Designing a nanobody against a GIY-YIG domain protein

The surface covered by this nanobody centers on a helix of the target, a GIY-YIG domain-containing protein from Pseudomonadota. The helix and a nearby strand offer a mostly hydrophobic patch, with a charged loop residue at each end of the helix.

Target sequence: MTKPWYLYLIECTDGSIYTGITVDVAARYLSHCQGRGARYTRAHPPRQLLGYECHPDRSSASRAEYRIKQLSPPAKRKYALNLTQTFESEVAASSESGEPCQP

Starting nanobody: EVQLVESGGRLVRTGGSLRLSCAASGLTGTVLIGSWFRQAPGKEREVVADIRADTSTTWHADFVKGRFTISRDNAKNTVYLQMNSLKPEDTAVYYCARLVRTRGRFQLHWGQGTQVTVSS

Co-folded model of the target and the binder:
Amino acid sequence: MTKPWYLYLIECTDGSIYTGITVDVAARYLSHCQGRGARYTRAHPPRQLLGYECHPDRSSASRAEYRIKQLSPPAKRKYALNLTQTFESEVAASSESGEPCQP
Amino acid sequence: EVQLVESGGRLVRTGGSLRLSCAASGLTGTVLIGSWFRQAPGKEREVVADIRADTSTTWHADFVKGRFTISRDNAKNTVYLQMNSLKPEDTAVYYCARLVRTRGRFQLHWGQGTQVTVSS
């Protein structure tokens, strides 16, 4: 039984961007906001969730996480903004054809 | 504008029970998670419990496990915190929060809090 995994990016109040993976974006983001998500986001509180993308398994999400963590902050932000735009387009389309992943 | 209003906080004796309510209005997206936090004087705010809107799956902090139960009522758009076996250390202002998704964006909304005081 394969569970989808998600890559997500959080903008922190200091302008930095945290990248992570999870099976449950809502629960994970809330944990970060509550100060129980990661050491980094406890020291650098979340400001907003910039975006997330669905992956078929943990390995796929992990590979994407590694690649995204290598990006400069401006490149991470551009990547996240493209995710938000694509997700909104896919949500509209999936209302008509079905969504293969859900966060 | 999203508004969260907590109610039900009052003075109770040690060992007593109390139920807090958190009513939401003005929600414009999908509620994902309801949450309860507390803050005692001079202490940092701490998470008490969470409940997912879609599955009703719950999480409770260890210091309240077995004593407090989070629940929700979809029809009333309300999240509850049932507090049993209350202790003086449970004295705090209790806040509710809701994580909401609107057009793929997540927003965390907070209430103004309700005071719970547990006397010896």

All structures and binding effects here come from computation, with no laboratory measurement. Residues are numbered sequentially along each chain, not by an antibody scheme.

At the start, binder Leu32 and Ile33 in CDR1 and Leu99, Phe106 and Leu108 in CDR3 cover the patch around target Ala26, Tyr29 and Leu30. Binder Ser35 and Val47 meet target Gln34, while binder Asp50 and Arg52 pair with target Arg36 and Asp24, respectively. Each variant is made from the best design so far and compared with it.

1. Problem: What does R105N, a neutral amide in place of a CDR3 arginine, do to binding? Solution: The variant performs about the same in silico and is not kept. Binder Arg105 only grazes target Thr84 and Glu88, and asparagine finds no lasting partner, so there seems to be little to lose.

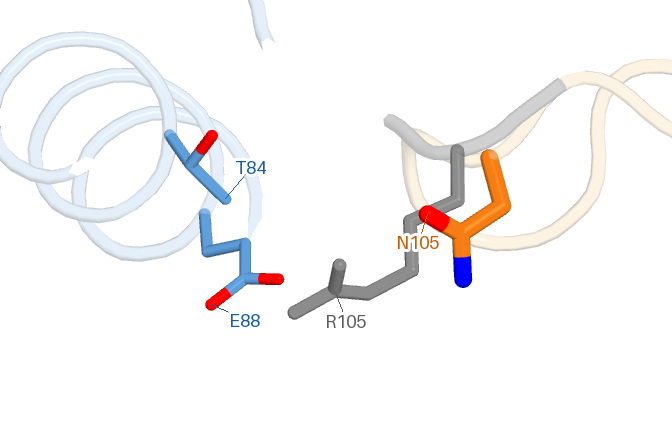
R105N near target Thr84 and Glu88, with the old side chain in gray, the new one in orange and target residues in blue. The close-ups each come from a single predicted structure, whose polar contacts are dashed; only those that persist from model to model count as bonds in the text.

2. Problem: How does R105T, with a short, branched side chain, fare at the same position? Solution: Predicted binding is essentially unchanged, and the starting design stays. Threonine brushes target Leu49 and Phe87 instead of Thr84 and Glu88, apparently trading one marginal fit for another.

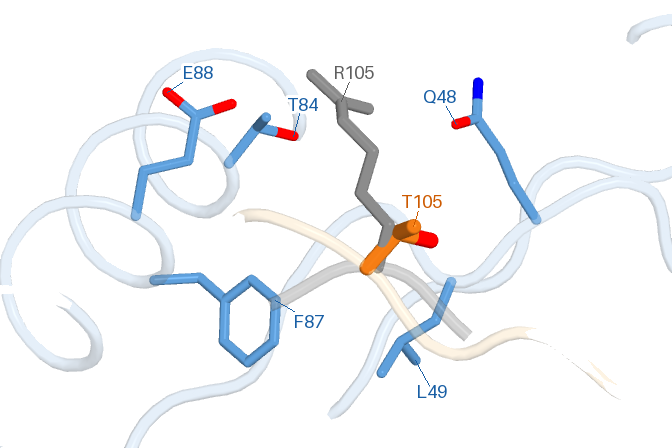
R105T with target Leu49, Thr84, Phe87 and Glu88.

3. Problem: What follows when F106T puts threonine in place of a CDR3 phenylalanine? Solution: The substitution is predicted to diminish binding sharply and is dropped. Binder Phe106 rests against target Val25, Ala26 and Tyr29 on the helix and Leu49 and Tyr52 on the strand. With threonine, the binder cannot be placed reliably, probably because a small polar group cannot span both surfaces as the ring does.

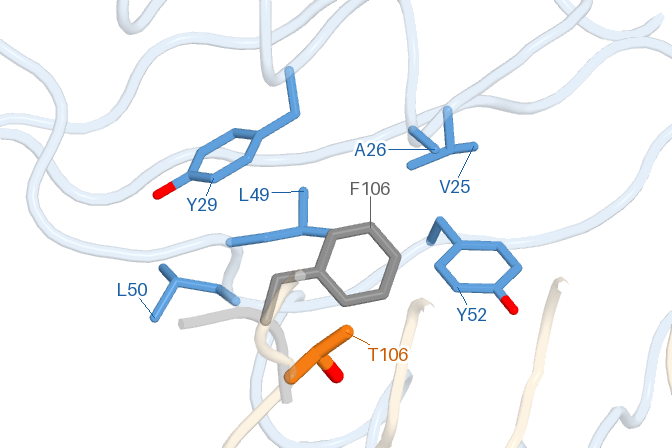
F106T among target Val25, Ala26, Tyr29, Leu49 and Tyr52.

4. Problem: What is the effect of R52I, which puts a hydrophobic residue in CDR2? Solution: It underperforms badly in silico, so arginine stays. Binder Arg52 forms a salt bridge with target Asp24, which isoleucine cannot do. The variant's binding geometry is uncertain, but the missing charge pair is a likely cause.

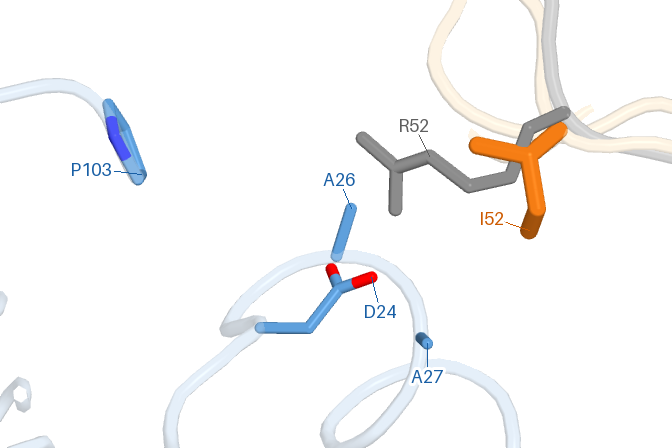
R52I laid onto the earlier design's pose, near target Asp24, Ala26 and Ala27.

5. Problem: How does the design respond to D50W, a tryptophan for an aspartate in CDR2? Solution: This is predicted to diminish binding and is set aside. Binder Asp50 makes a salt bridge with target Arg36, whereas the variant has no dependable modelled arrangement. Either the lost charge or the added bulk could be responsible.

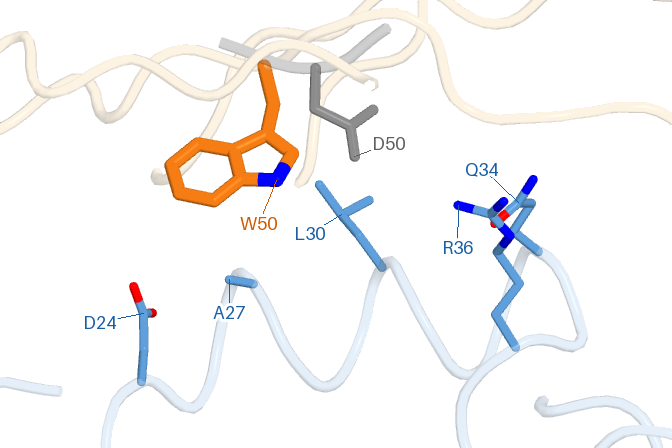
D50W with target Leu30, Gln34 and Arg36.

6. Problem: What happens with R52Y, which gives CDR2 an aromatic ring bearing a hydroxyl? Solution: Predicted binding diminishes steeply, and the variant is discarded. Its placement on the target is unresolved. Tyrosine can donate a hydrogen bond, but that presumably falls short of the charged link from binder Arg52 to target Asp24.

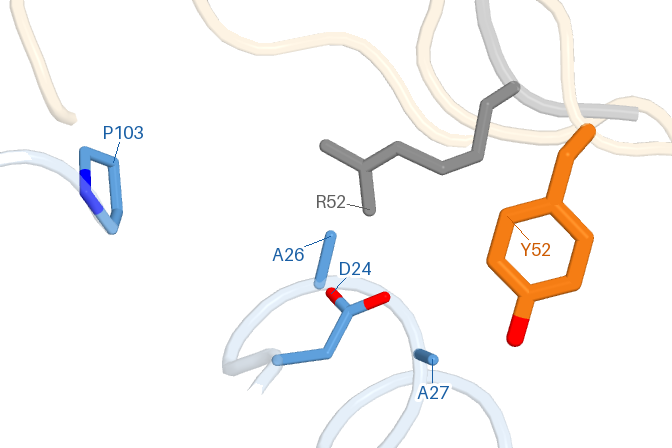
R52Y beside target Asp24, Ala26 and Ala27.

7. Problem: What comes of L99V, which exchanges one aliphatic CDR3 residue for another? Solution: The variant underperforms by a wide margin in silico, and leucine remains. Binder Leu99 lies against target Ala26 and Tyr29, while no trustworthy contacts can be assigned to valine. Being shorter and branched nearer the backbone, valine may fail to fill the same space.

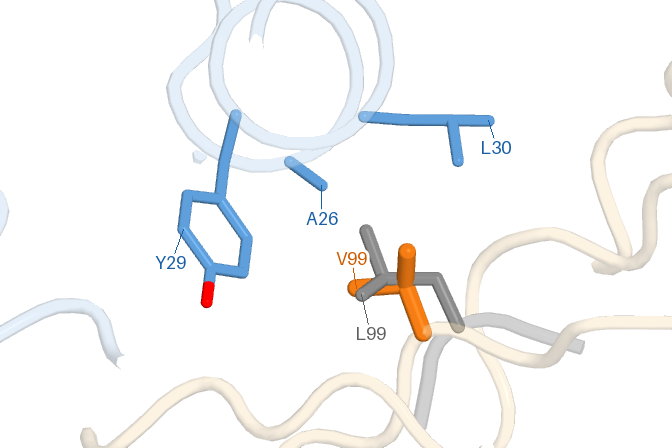
L99V with target Ala26, Tyr29 and Leu30.

8. Problem: How does R105E, a charge reversal in CDR3, turn out? Solution: It underperforms in silico and is not adopted. The variant has no well-defined position on the target. Binder Arg105 sits loosely by target Thr84 and Glu88, and neutral replacements are tolerated, so repulsion from Glu88 is a more plausible cause than the loss of arginine.

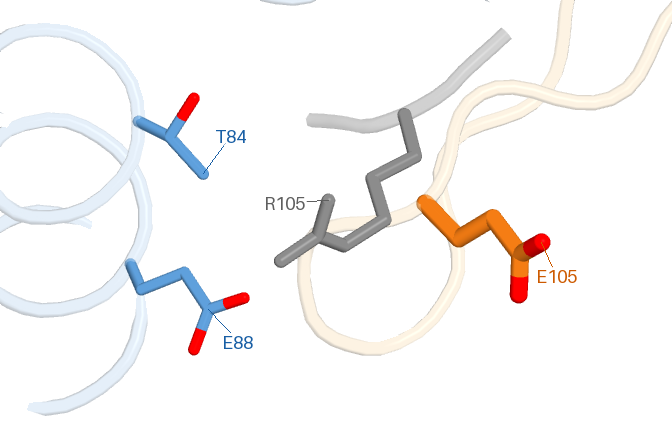
R105E near target Thr84 and Glu88.

9. Problem: What does R52S, a small polar residue in CDR2, produce? Solution: Binding is predicted to diminish greatly, leaving the starting nanobody as the best design so far. The modelled complex is unreliable, but serine has neither the reach nor the charge that binder Arg52 brings to target Asp24, which likely explains the result.

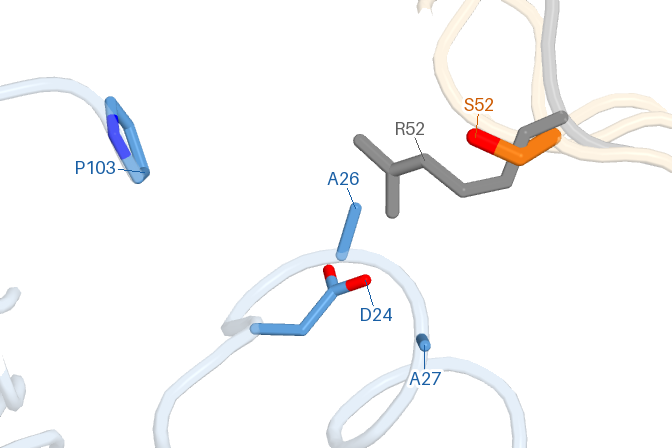
R52S superimposed on the earlier design's pose, with target Asp24, Ala26 and Ala27.

10. Problem: What happens when G104R replaces a flexible CDR3 glycine with arginine? Solution: The substitution is predicted to boost binding greatly, and the variant becomes the best design so far. Binder Gly104 hardly reaches target Phe87. Arg104 lies against target Tyr52 and Phe87, hydrogen-bonds to the Tyr52 backbone and forms a salt bridge with Glu90. A long side chain with a charged tip seems well suited to aromatic rings beside an acid. Its neighbors also engage: binder Arg103 meets target Thr84 and pairs with Glu88, and binder Arg105 settles on target Leu50. These gains apparently outweigh the loss of binder Ile33's contact with target Ala27 and binder Ser35's hydrogen bond to target Gln34.

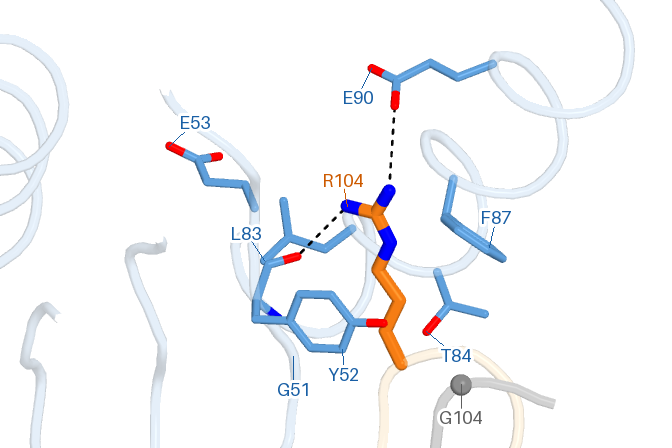
G104R with target Gly51, Tyr52, Phe87 and Glu90.

11. Problem: With G104R in place, how does R103T fare next door in CDR3? Solution: In silico it underperforms severely, so Arg103 is retained. Threonine only skims target Phe87 and Glu88, where arginine packs against Thr84 and Glu88 and forms a salt bridge with the latter. Also lost are binder Arg104's bridge to target Glu90, binder Arg105's contact with target Leu50 and a backbone hydrogen bond between binder Phe106 and target Leu49. Binder Val47 and Asp50 gain contacts with target Arg36, evidently too little to compensate. Arg103 may therefore help hold this whole stretch of CDR3 in position.

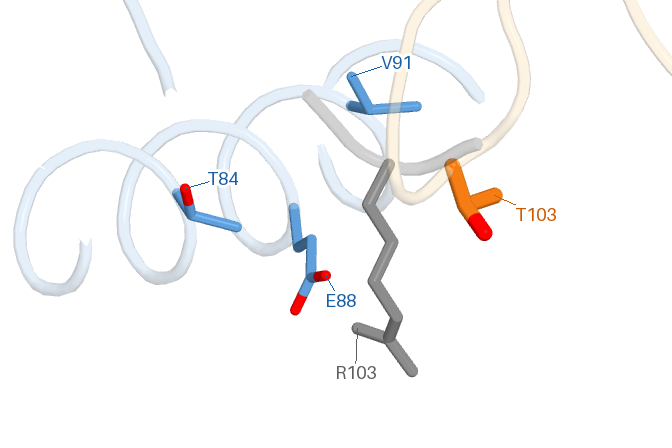
R103T beside target Thr84, Glu88 and Val91.

12. Problem: What does L99V do in a CDR3 that now carries G104R? Solution: Again it is predicted to diminish binding sharply, and it is dropped. Binder Val99 touches target Leu30 instead of Ala26 and Tyr29, and binder Asp50 also comes against Leu30. The results in both backgrounds suggest that leucine's reach toward Ala26 and Tyr29 matters, and that hydrophobicity alone is insufficient.

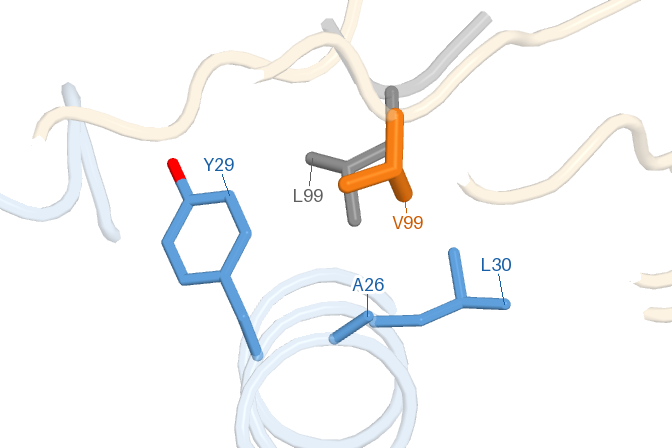
L99V alongside target Ala26, Tyr29 and Leu30.

13. Problem: How does R52F, a nonpolar ring in CDR2, compare with the best design so far? Solution: The variant underperforms heavily in silico and is rejected. No convincing bound arrangement emerges. Aliphatic, aromatic and small polar replacements all fare alike, pointing to what they all lack, the salt bridge from binder Arg52 to target Asp24.

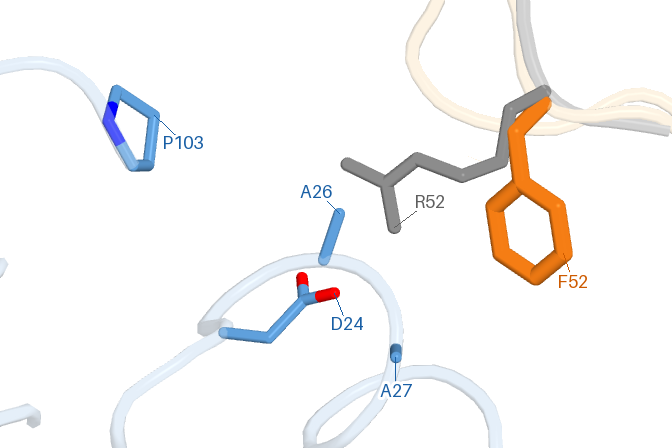
R52F overlaid on the earlier design's pose, near target Asp24, Ala26 and Ala27.

14. Problem: What is the result of S35A, which removes a hydroxyl from CDR1? Solution: Predicted binding is greatly diminished, and serine stays. In the best design so far, binder Ser35 has only a glancing contact with target Leu30. Alanine has no persistent contact, while binder Asp50 gains one with Leu30. The hydrogen bond to target Gln34 is already absent, so the contacts do not explain this result.

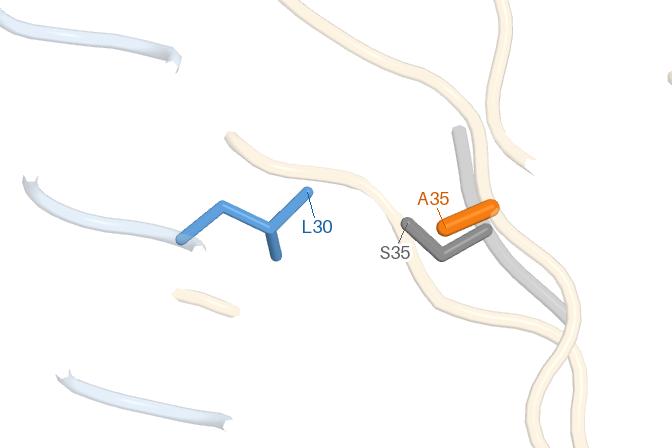
S35A near target Leu30.

15. Problem: What follows from R105M, a long, uncharged side chain in CDR3? Solution: This variant outperforms the best design so far in silico and takes its place, carrying G104R too. Binder Met105 rests on target Leu50 just as Arg105 does, so no new partner accounts for the gain. Methionine may simply be a better neighbor for a nonpolar leucine. The earlier substitutions at this position were made without G104R, before the Leu50 contact appeared, and are not directly comparable.

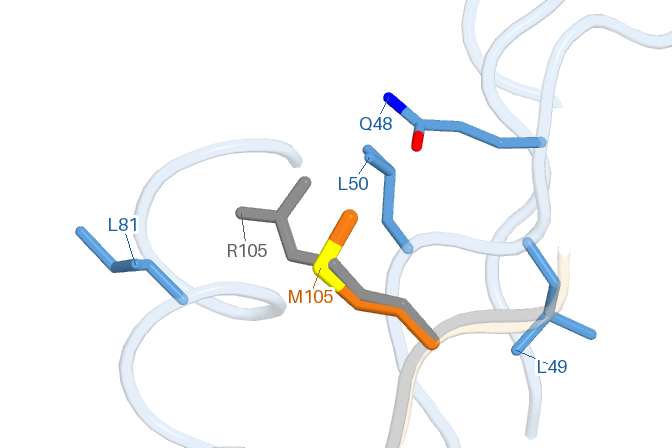
R105M with target Gln48, Leu49, Leu50 and Leu81.

16. Problem: How does S56G, which removes a CDR2 side chain, affect the design? Solution: Predicted binding stays about level, and the substitution is not kept. Neither serine nor glycine at this binder position stays in touch with the target, which fits the lack of effect.

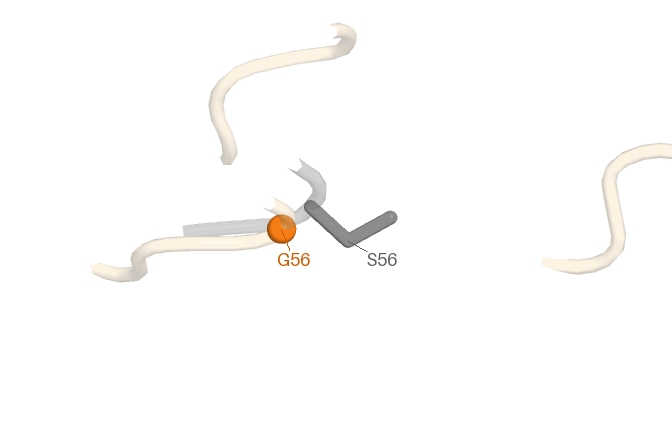
S56G, with no target residue close enough to be drawn.

The best design overall is G104R/R105M, which far outperforms the starting nanobody in silico and has a confidently predicted interface.

Final sequence: EVQLVESGGRLVRTGGSLRLSCAASGLTGTVLIGSWFRQAPGKEREVVADIRADTSTTWHADFVKGRFTISRDNAKNTVYLQMNSLKPEDTAVYYCARLVRTRRMFQLHWGQGTQVTVSS

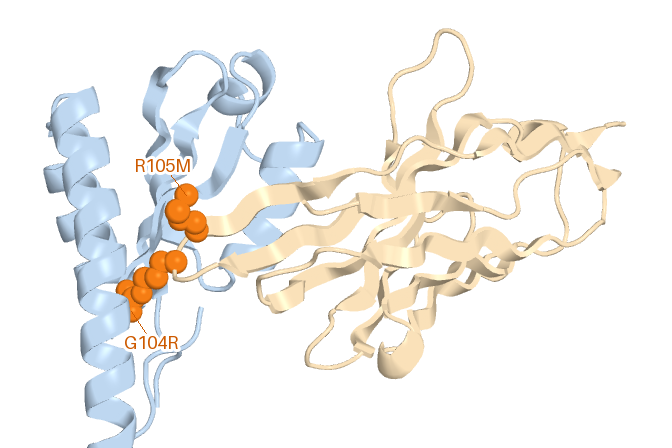
The whole final complex, with the target in pale blue, the binder in pale orange and the G104R/R105M side chains as orange spheres.

The predictions favor a binder that covers the target helix with hydrophobic side chains. At binder position 106 they favor a large ring that joins helix to strand, and at 99 a leucine that reaches target Ala26 and Tyr29. Binder Leu32, Ile33 and Leu108 complete this cover, framework Phe37 and Val47 meet target Gln34, and binder Arg101 lies against target Tyr52, although none of these positions was varied.

Around that core, the predictions favor arginines facing the target's acids: binder Arg52 with Asp24, Arg103 with Glu88 and Arg104 with Glu90. The backbones of binder Arg104 and Phe106 also hydrogen-bond to the target strand at Gly51 and Leu49. With Arg104 present, methionine is preferred to arginine at binder position 105, against target Leu50.

The changes to avoid, by these predictions, are removing the positive charge at binder position 52 or 103, shrinking 99 or 106, and placing an acid at 105 or tryptophan at 50. Serine is also favored over alanine at binder position 35, a reminder that a residue with little direct contact can still matter.